The site on this DUF5655 domain-containing protein from Bacteroidota posed a problem of mixed chemistry. Methionine and phenylalanine side chains lay among histidines, hydroxyl groups and charges of both signs, spread over helices, strands and loops. A nanobody had to cover the greasy parts while leaving the polar groups beside them either a partner or access to water.

Target sequence: MDKRTDEIIIRFENSWNNTEAFYRNLLEKHTGFNFVAPILEFIQELKNSGESKNFRLGTSMHTLIISRSVEHGLREDQKEIRIEKVNNLPDGFEYEVIMRQGKNVFRVYRVHNLNDEKVLNLLATLKETLID

Starting nanobody sequence: QVQLQESGGGLVQPGGSLRLSCAASGFTVIDYDVSWVRQAPGEGREWVSTINEHDGRTYYADSVKGRFTIARDNVKNTLYLLMDSLKSDDTAVYYCARWSEEDKLFDYWGQGTQVTVSS

Folding the sequences together gives this model.
Amino acid sequence: MDKRTDEIIIRFENSWNNTEAFYRNLLEKHTGFNFVAPILEFIQELKNSGESKNFRLGTSMHTLIISRSVEHGLREDQKEIRIEKVNNLPDGFEYEVIMRQGKNVFRVYRVHNLNDEKVLNLLATLKETLID
Amino acid sequence: QVQLQESGGGLVQPGGSLRLSCAASGFTVIDYDVSWVRQAPGEGREWVSTINEHDGRTYYADSVKGRFTIARDNVKNTLYLLMDSLKSDDTAVYYCARWSEEDKLFDYWGQGTQVTVSS
């Protein structure tokens, strides 16, 4: 092995544990945040499939942020995926899934649920970016 | 010193409308995620709505979406909640609260303003 690879995996896995704890706490403390429950389920499913070794998780309030950052999950100099529940989307869409780097938007998908193939394809695209 | 002061609550009939205001001092409302949270008698707190600091996007609890609108006035440093189609279930004390990304919690709250929806 590679000590740096092991250190990165530990930091990524810690970010997943912290993010799970964050969403659980929101659900416990406030009834109005029930809309984040599918986000928590989504990250639990991804963790069970082994993705906690491939990404760092972070949040901006209730928005889930997925990145390849070793130290800082909320960076403007890296590509990231943002997943957020948005109330006013047309045609029954409930989530916006955005790949961006700072102000530069590369992809925007609107989906009814987070198991949509477009979400998984976007994660695969992010996985090809550099971990740093 | 950070302060939040709500106003505009009152008694209203079902189907009516009301506008709540939250005057902020000690910080600038566009620099924070600022939210409305309500608490009905004998119940826990229920998050109602947030306006995002960075892009001004708005978010609503399912219980109020389509009926409530959050807004801010940067000149007056004030947050608003426009409430339409009010129901008896909307009866509560309404607080504005500031989100702390550093602490991952609401760090400052106003005193609250009472909204009562009664026929």
């Amino acid at each position: 092995m590679d000590k740096r690879t092991d250190e990165i995996i530990i930091r990524f896995e810690n970010s997943w544990n912290n993010t799970e704890a964050f969403y659980r706490n929101l659900l416990e403390k406030h009834t109005g945040f029930n809309f984040v429950a599918p986000i928590l389920e989504f990250i639990q499913e991804l963790k069970n499939s082994g993705e906690s070794k491939n990404f760092r998780l972070g949040t901006s309030m209730h928005t889930l942020i997925i990145s390849r950052s070793v130290e800082h999950g909320l960076r403007e100099d890296q590509k990231e995926i943002r997943i957020e529940k948005v109330n006013n989307l047309p045609d029954g869409f409930e989530y916006e899934v955005i790949m961006r780097q700072g102000k530069n938007v590369f992809r925007v998908y609107r989906v009814h649920n987070l198991n949509d193939e477009k979400v998984l394809n976007l994660l695969a695209t992010l996985k090809e970016t550099l971990i740093d | 010193q950070v302060q939040l002061q709500e106003s505009g609550g009152g008694l209203v009939q079902p189907g009516g409308s009301l506008r709540l205001s939250c005057a902020a001092s000690g910080f600038t409302v566009i620099d924070y995620d600022v939210s409305w949270v309500r608490q009905a008698p004998g119940e826990g707190r229920e998050w109602v709505s947030t306006i995002n600091e960075h892009d001004g996007r708005t978010y609503y609890a399912d219980s109020v979406k389509g009926r409530f609108t959050i807004a801010r006035d940067n000149v007056k440093n004030t947050l608003y909640l426009l409430m339409d189609s009010l129901k008896s279930d909307d009866t509560a004390v309404y607080y504005c609260a500031r989100w702390s990304e550093e602490d991952k919690l609401f760090d400052y709250w106003g005193q609250g303003t009472q909204v009562t929806v009664s026929s």

Nothing was measured in a laboratory: every structure and every outcome came from a predictive model. Residues are numbered sequentially along each chain, without an antibody numbering scheme.

In the starting complex, the binder's D33, T50, W99 and F106 surrounded the target's M61, while binder E101 and K104 hydrogen-bonded to the target segment from T59 to M61. From CDR2, R57 and Y59 met the target's E84, and framework residues R45, W47 and Y60 extended the interface. Each trial made one mutation in the reference, meaning the best design up to that point.

## Trial 1: Y to Q at position 59

Changing Y to Q at position 59, in CDR2, made the nanobody less likely to bind, by the model. The tyrosine had rested against the target's H62 and E84 and hydrogen-bonded to E84. Glutamine can also form hydrogen bonds but has no broad, flat ring, so lost packing was a plausible cause. The variant could not be placed reliably enough to check this, and the starting design remained the reference.

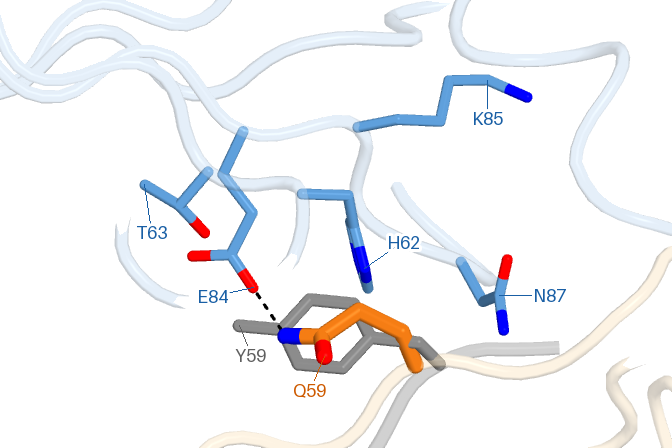
Y to Q at binder position 59, with the old side chain in gray, the new one in orange, and target residues H62, T63, E84, K85 and N87 in blue. Throughout, dashed lines are the polar contacts of just the one model drawn; the text goes by what most predictions agree on, which may be fewer bonds.

## Trial 2: K to E at position 104

With K to E at position 104, in CDR3, predicted binding became less likely, and the lysine was kept. K104 had lain against the target's F22 and hydrogen-bonded to both the backbone and side chain of target T59. Glutamate is shorter, oppositely charged and unable to donate hydrogen bonds as lysine does. It probably could not sustain that arrangement, although its own position was uncertain.

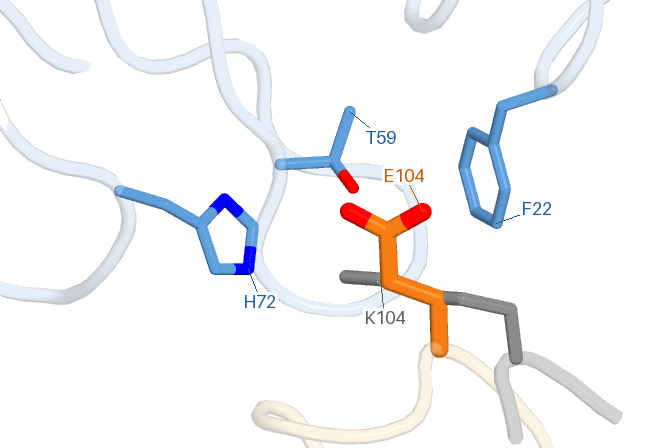
K to E at binder position 104, shown with target residues F22, T59 and H72.

## Trial 3: L to E at position 105

The model rated L to E at position 105, also in CDR3, as more likely to bind. Leucine had made no consistent contact with the target, whereas glutamate formed a salt bridge with K29 on a target helix. The gain probably came from giving an otherwise idle position a charge complementary to its neighbor across the interface. This variant became the reference, and E105 was carried forward.

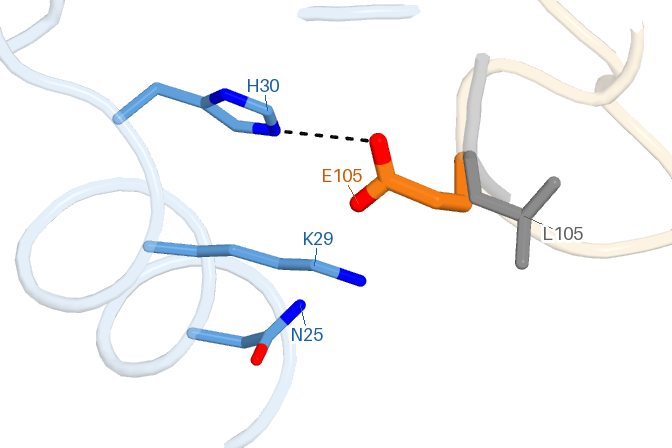
L to E at binder position 105, shown with target residues N25, K29 and H30.

## Trial 4: E to Y at position 101

Mutating E to Y at position 101, in CDR3, left the design far less likely to bind in the prediction. The glutamate had fitted against the target's S60 and accepted a hydrogen bond from the backbone of target M61. A bulky aromatic ring may have been unable to present an acceptor at the same spot, but the model gave no dependable arrangement for the variant. The reference kept E101.

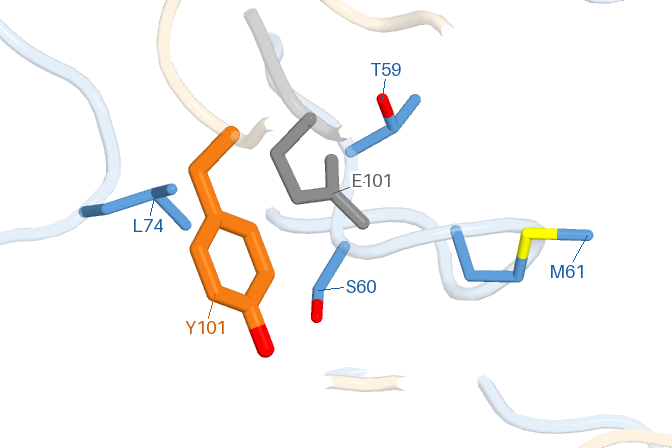
E to Y at binder position 101, shown with target residues T59, S60, M61 and L74.

## Trial 5: R to Y at position 57

After R to Y at position 57, in CDR2, the model judged binding far less likely, and the mutation was dropped. Arginine had formed salt bridges with the target's E84 and E96, both on strands. Tyrosine brings no positive charge to this acidic patch, and its rigid ring might also have been hard to accommodate. Both explanations were inferences, since the variant's placement on the target was unresolved.

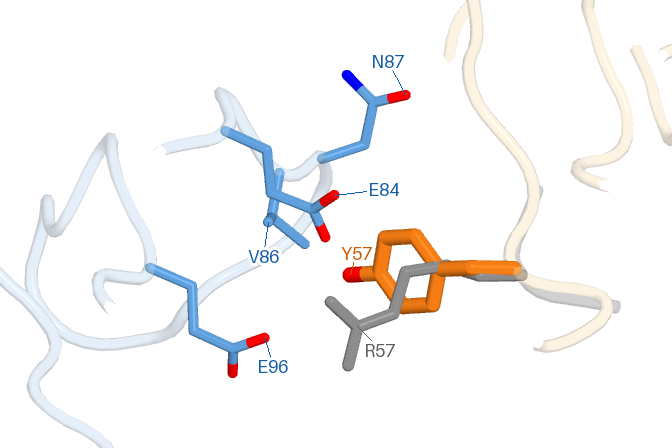
R to Y at binder position 57, with the variant laid onto the earlier design's pose beside target residues E84, V86, N87 and E96.

## Trial 6: E to I at position 101

The variant with E to I at position 101 was far less likely to bind, according to the model. Isoleucine's branched hydrocarbon side chain cannot accept the hydrogen bond that glutamate took from the backbone of target M61. No trustworthy geometry emerged, but the result suggested that bulk alone was not the issue here, and that the position needed a well-placed polar group. E101 stayed.

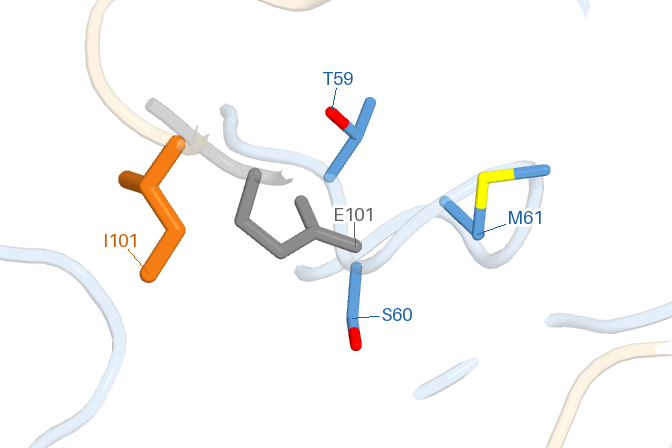
E to I at binder position 101, shown with target residues T59, S60 and M61.

## Trial 7: E to D at position 101

Changing E to D at position 101 lowered the predicted likelihood of binding, though less severely than tyrosine or isoleucine had. Aspartate preserved the hydrogen bond to the backbone of target M61 but lost the packing against target S60. Together, these variants suggested that the carboxylate did much of the work, while glutamate's extra methylene supplied the reach for a closer fit. The reference was unchanged.

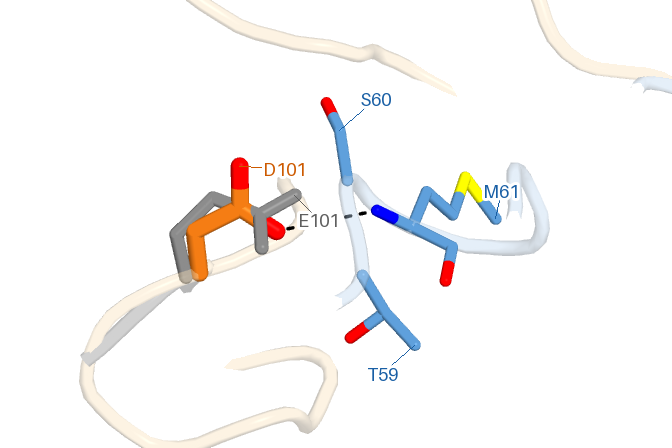
E to D at binder position 101, shown with target residues T59, S60 and M61.

## Trial 8: R to V at position 57

By the model, R to V at position 57 gave a nanobody less likely to bind, so arginine was retained. Short, uncharged valine had no means of replacing the salt bridges to the target's E84 and E96, although its contacts could not be established. That a small side chain and a large one both fell short pointed to the missing charge interaction as a shared cause.

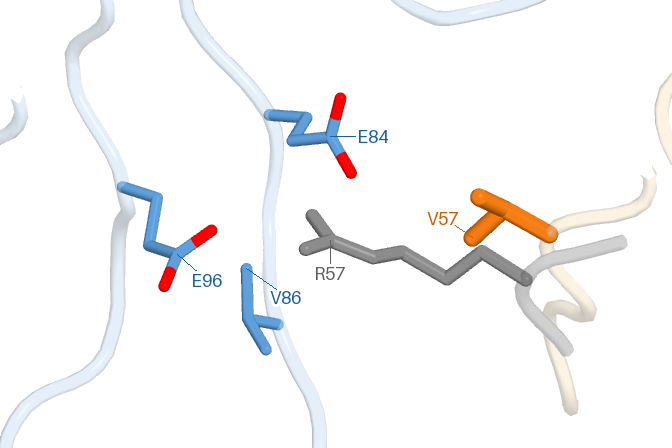
R to V at binder position 57, shown with target residues E84, V86 and E96.

## Trial 9: D to F at position 33

With D to F at position 33, in CDR1, the design became more likely to bind in the model. Both residues lay against the target's M61, but a phenyl ring suits methionine's nonpolar, sulfur-containing side chain better than a carboxylate, which is costly to remove from water. Elsewhere, binder E101 gained a hydrogen bond to target S60. Either effect could have contributed, and the variant carrying F33 and E105 became the reference.

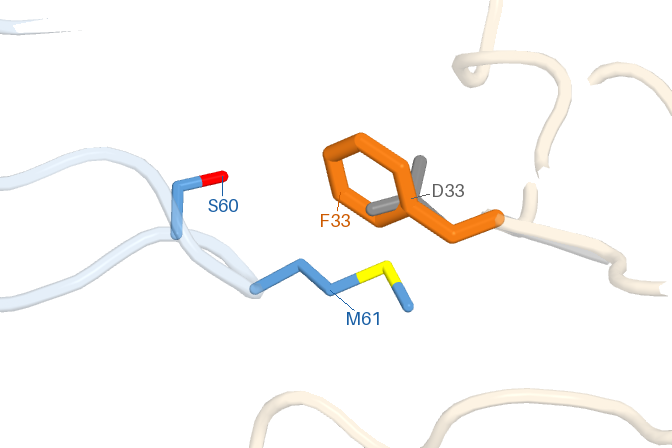
D to F at binder position 33, shown with target residues S60 and M61.

## Trial 10: Y to F at position 59

Mutating Y to F at position 59 left the predicted chance of binding about the same. Phenylalanine maintained the packing against the target's H62 and E84 while giving up the hydrogen bond to E84. Set beside the earlier glutamine result, this implied that the ring mattered more than the hydroxyl. With no clear gain, the reference kept Y59.

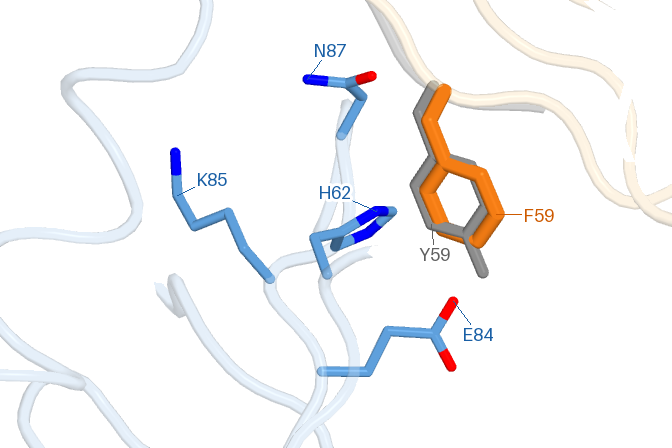
Y to F at binder position 59, shown with target residues H62, E84, K85 and N87.

## Trial 11: E to P at position 53

The model found binding more likely after E to P at position 53, in CDR2. Neither residue touched the target consistently, so the contacts did not explain the result. Proline restricts the backbone and might have steadied the loop, or removing a negative charge might have helped. P53 joined F33 and E105 in the new reference.

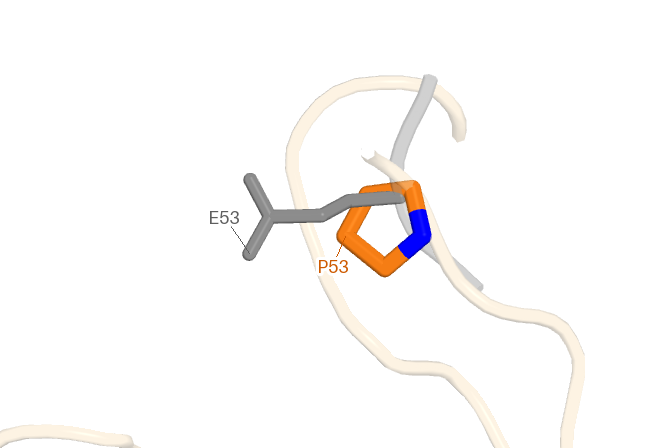
E to P at binder position 53, with no target residue near enough to be drawn.

## Trial 12: R to N at position 57

Changing R to N at position 57 made modelled binding less likely. In this reference, arginine paired with the target's E84 and E96 and also leaned on V86, whereas asparagine only grazed E84. Polarity alone therefore seemed insufficient. As with tyrosine and valine, the likely deficit was arginine's combination of length and positive charge, and R57 remained.

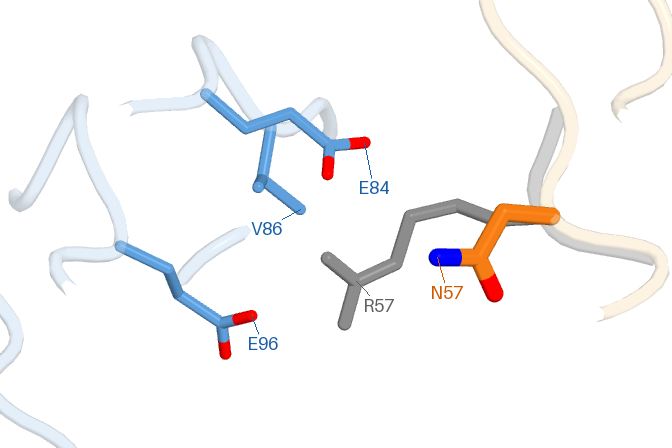
R to N at binder position 57, shown with target residues E84, V86 and E96.

## Trial 13: H to F at position 54

A nanobody with H to F at position 54, in CDR2, was about as likely to bind as the reference, by the model. Neither ring made lasting contact with the target. Extra hydrophobicity apparently offered little where there was no partner surface to cover, and the mutation was not carried forward.

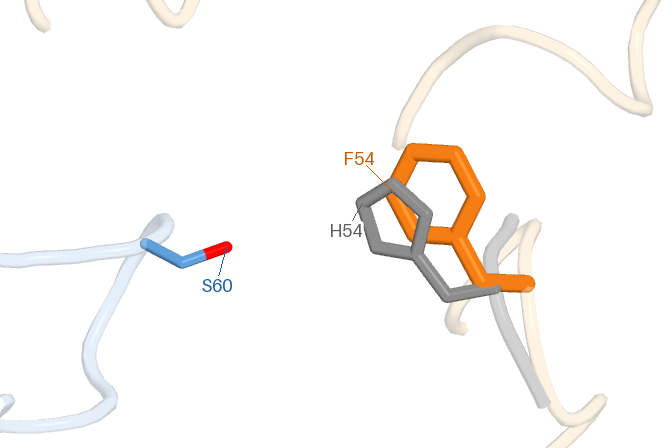
H to F at binder position 54, shown with target residue S60.

## Trial 14: F to E at position 106

Predicted binding became far less likely with F to E at position 106, in CDR3. Phenylalanine had packed against both H30 and M61 of the target. Glutamate hydrogen-bonded to H30 but no longer covered M61, and binder Y60 also lost its packing against target N87. The new hydrogen bond apparently could not repay the loss of the ring and the arrival of a charge near the methionine. The reference kept F106.

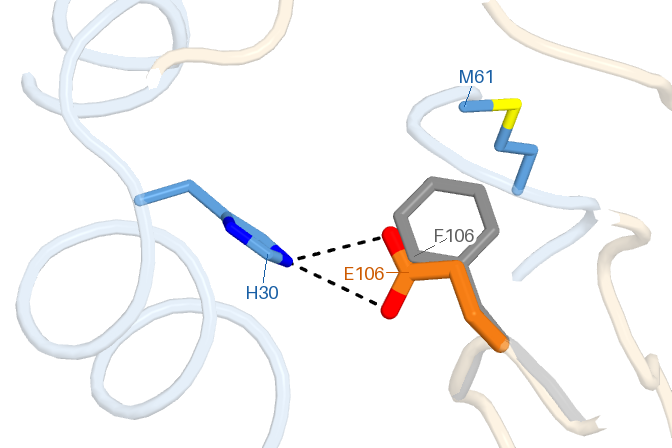
F to E at binder position 106, shown with target residues H30 and M61.

## Trial 15: S to V at position 35

The mutation S to V at position 35, in CDR1, made the design far less likely to bind, by the model. Serine had only brushed the target's M61, while valine packed against it, so the contacts alone did not account for the loss. Valine's branched side chain may have crowded the space around the methionine, or the serine hydroxyl may have had a role within the nanobody. S35 was retained.

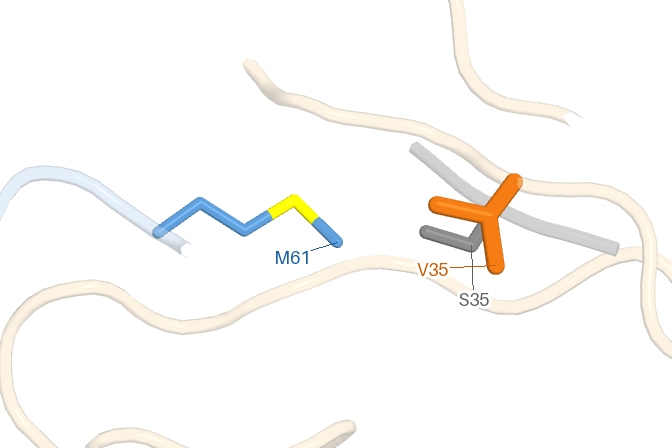
S to V at binder position 35, shown with target residue M61.

## The final design and what the predictions favored

The best design of the series combined L to E at position 105, D to F at position 33 and E to P at position 53. The model rated it far more likely to bind than the start, although confidence in its predicted interface was only moderate.

Final nanobody sequence: QVQLQESGGGLVQPGGSLRLSCAASGFTVIDYFVSWVRQAPGEGREWVSTINPHDGRTYYADSVKGRFTIARDNVKNTLYLLMDSLKSDDTAVYYCARWSEEDKEFDYWGQGTQVTVSS

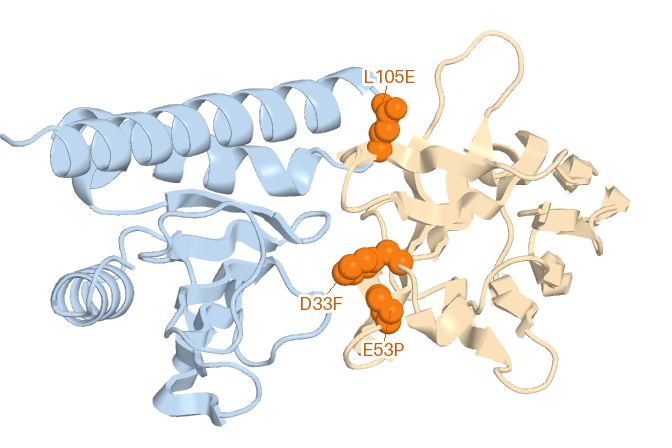
The whole final complex, with the target in pale blue, the binder in pale orange and the side chains that differ from the start as orange spheres.

The predictions favored a largely aromatic enclosure for the target's M61, built from binder F33, W99 and F106 together with T50, and with a small serine at position 35. Around it, they favored polar side chains of the right reach: binder E101 for target S60 and the M61 backbone, K104 for target T59 and F22, E105 for target K29, and R57 for target E84 and E96. Binder position 59 was best served by an aromatic ring, with or without a hydroxyl, and proline was preferred to glutamate at 53 for reasons that remained unclear.

The framework also carried part of the modelled interface. Binder R45, E46, W47 and W109 lined the target stretch from H30 to F35, and Y60 met target N87, but no trial tested their side-chain preferences.

The changes to avoid, by the model, were acidic residues at binder positions 33, 104 and 106, uncharged replacements at 57, loss of the ring at 59, and a shorter, aromatic or aliphatic side chain at 101. Valine at 35 was also strongly disfavored, even though it added nonpolar contact with the target's methionine.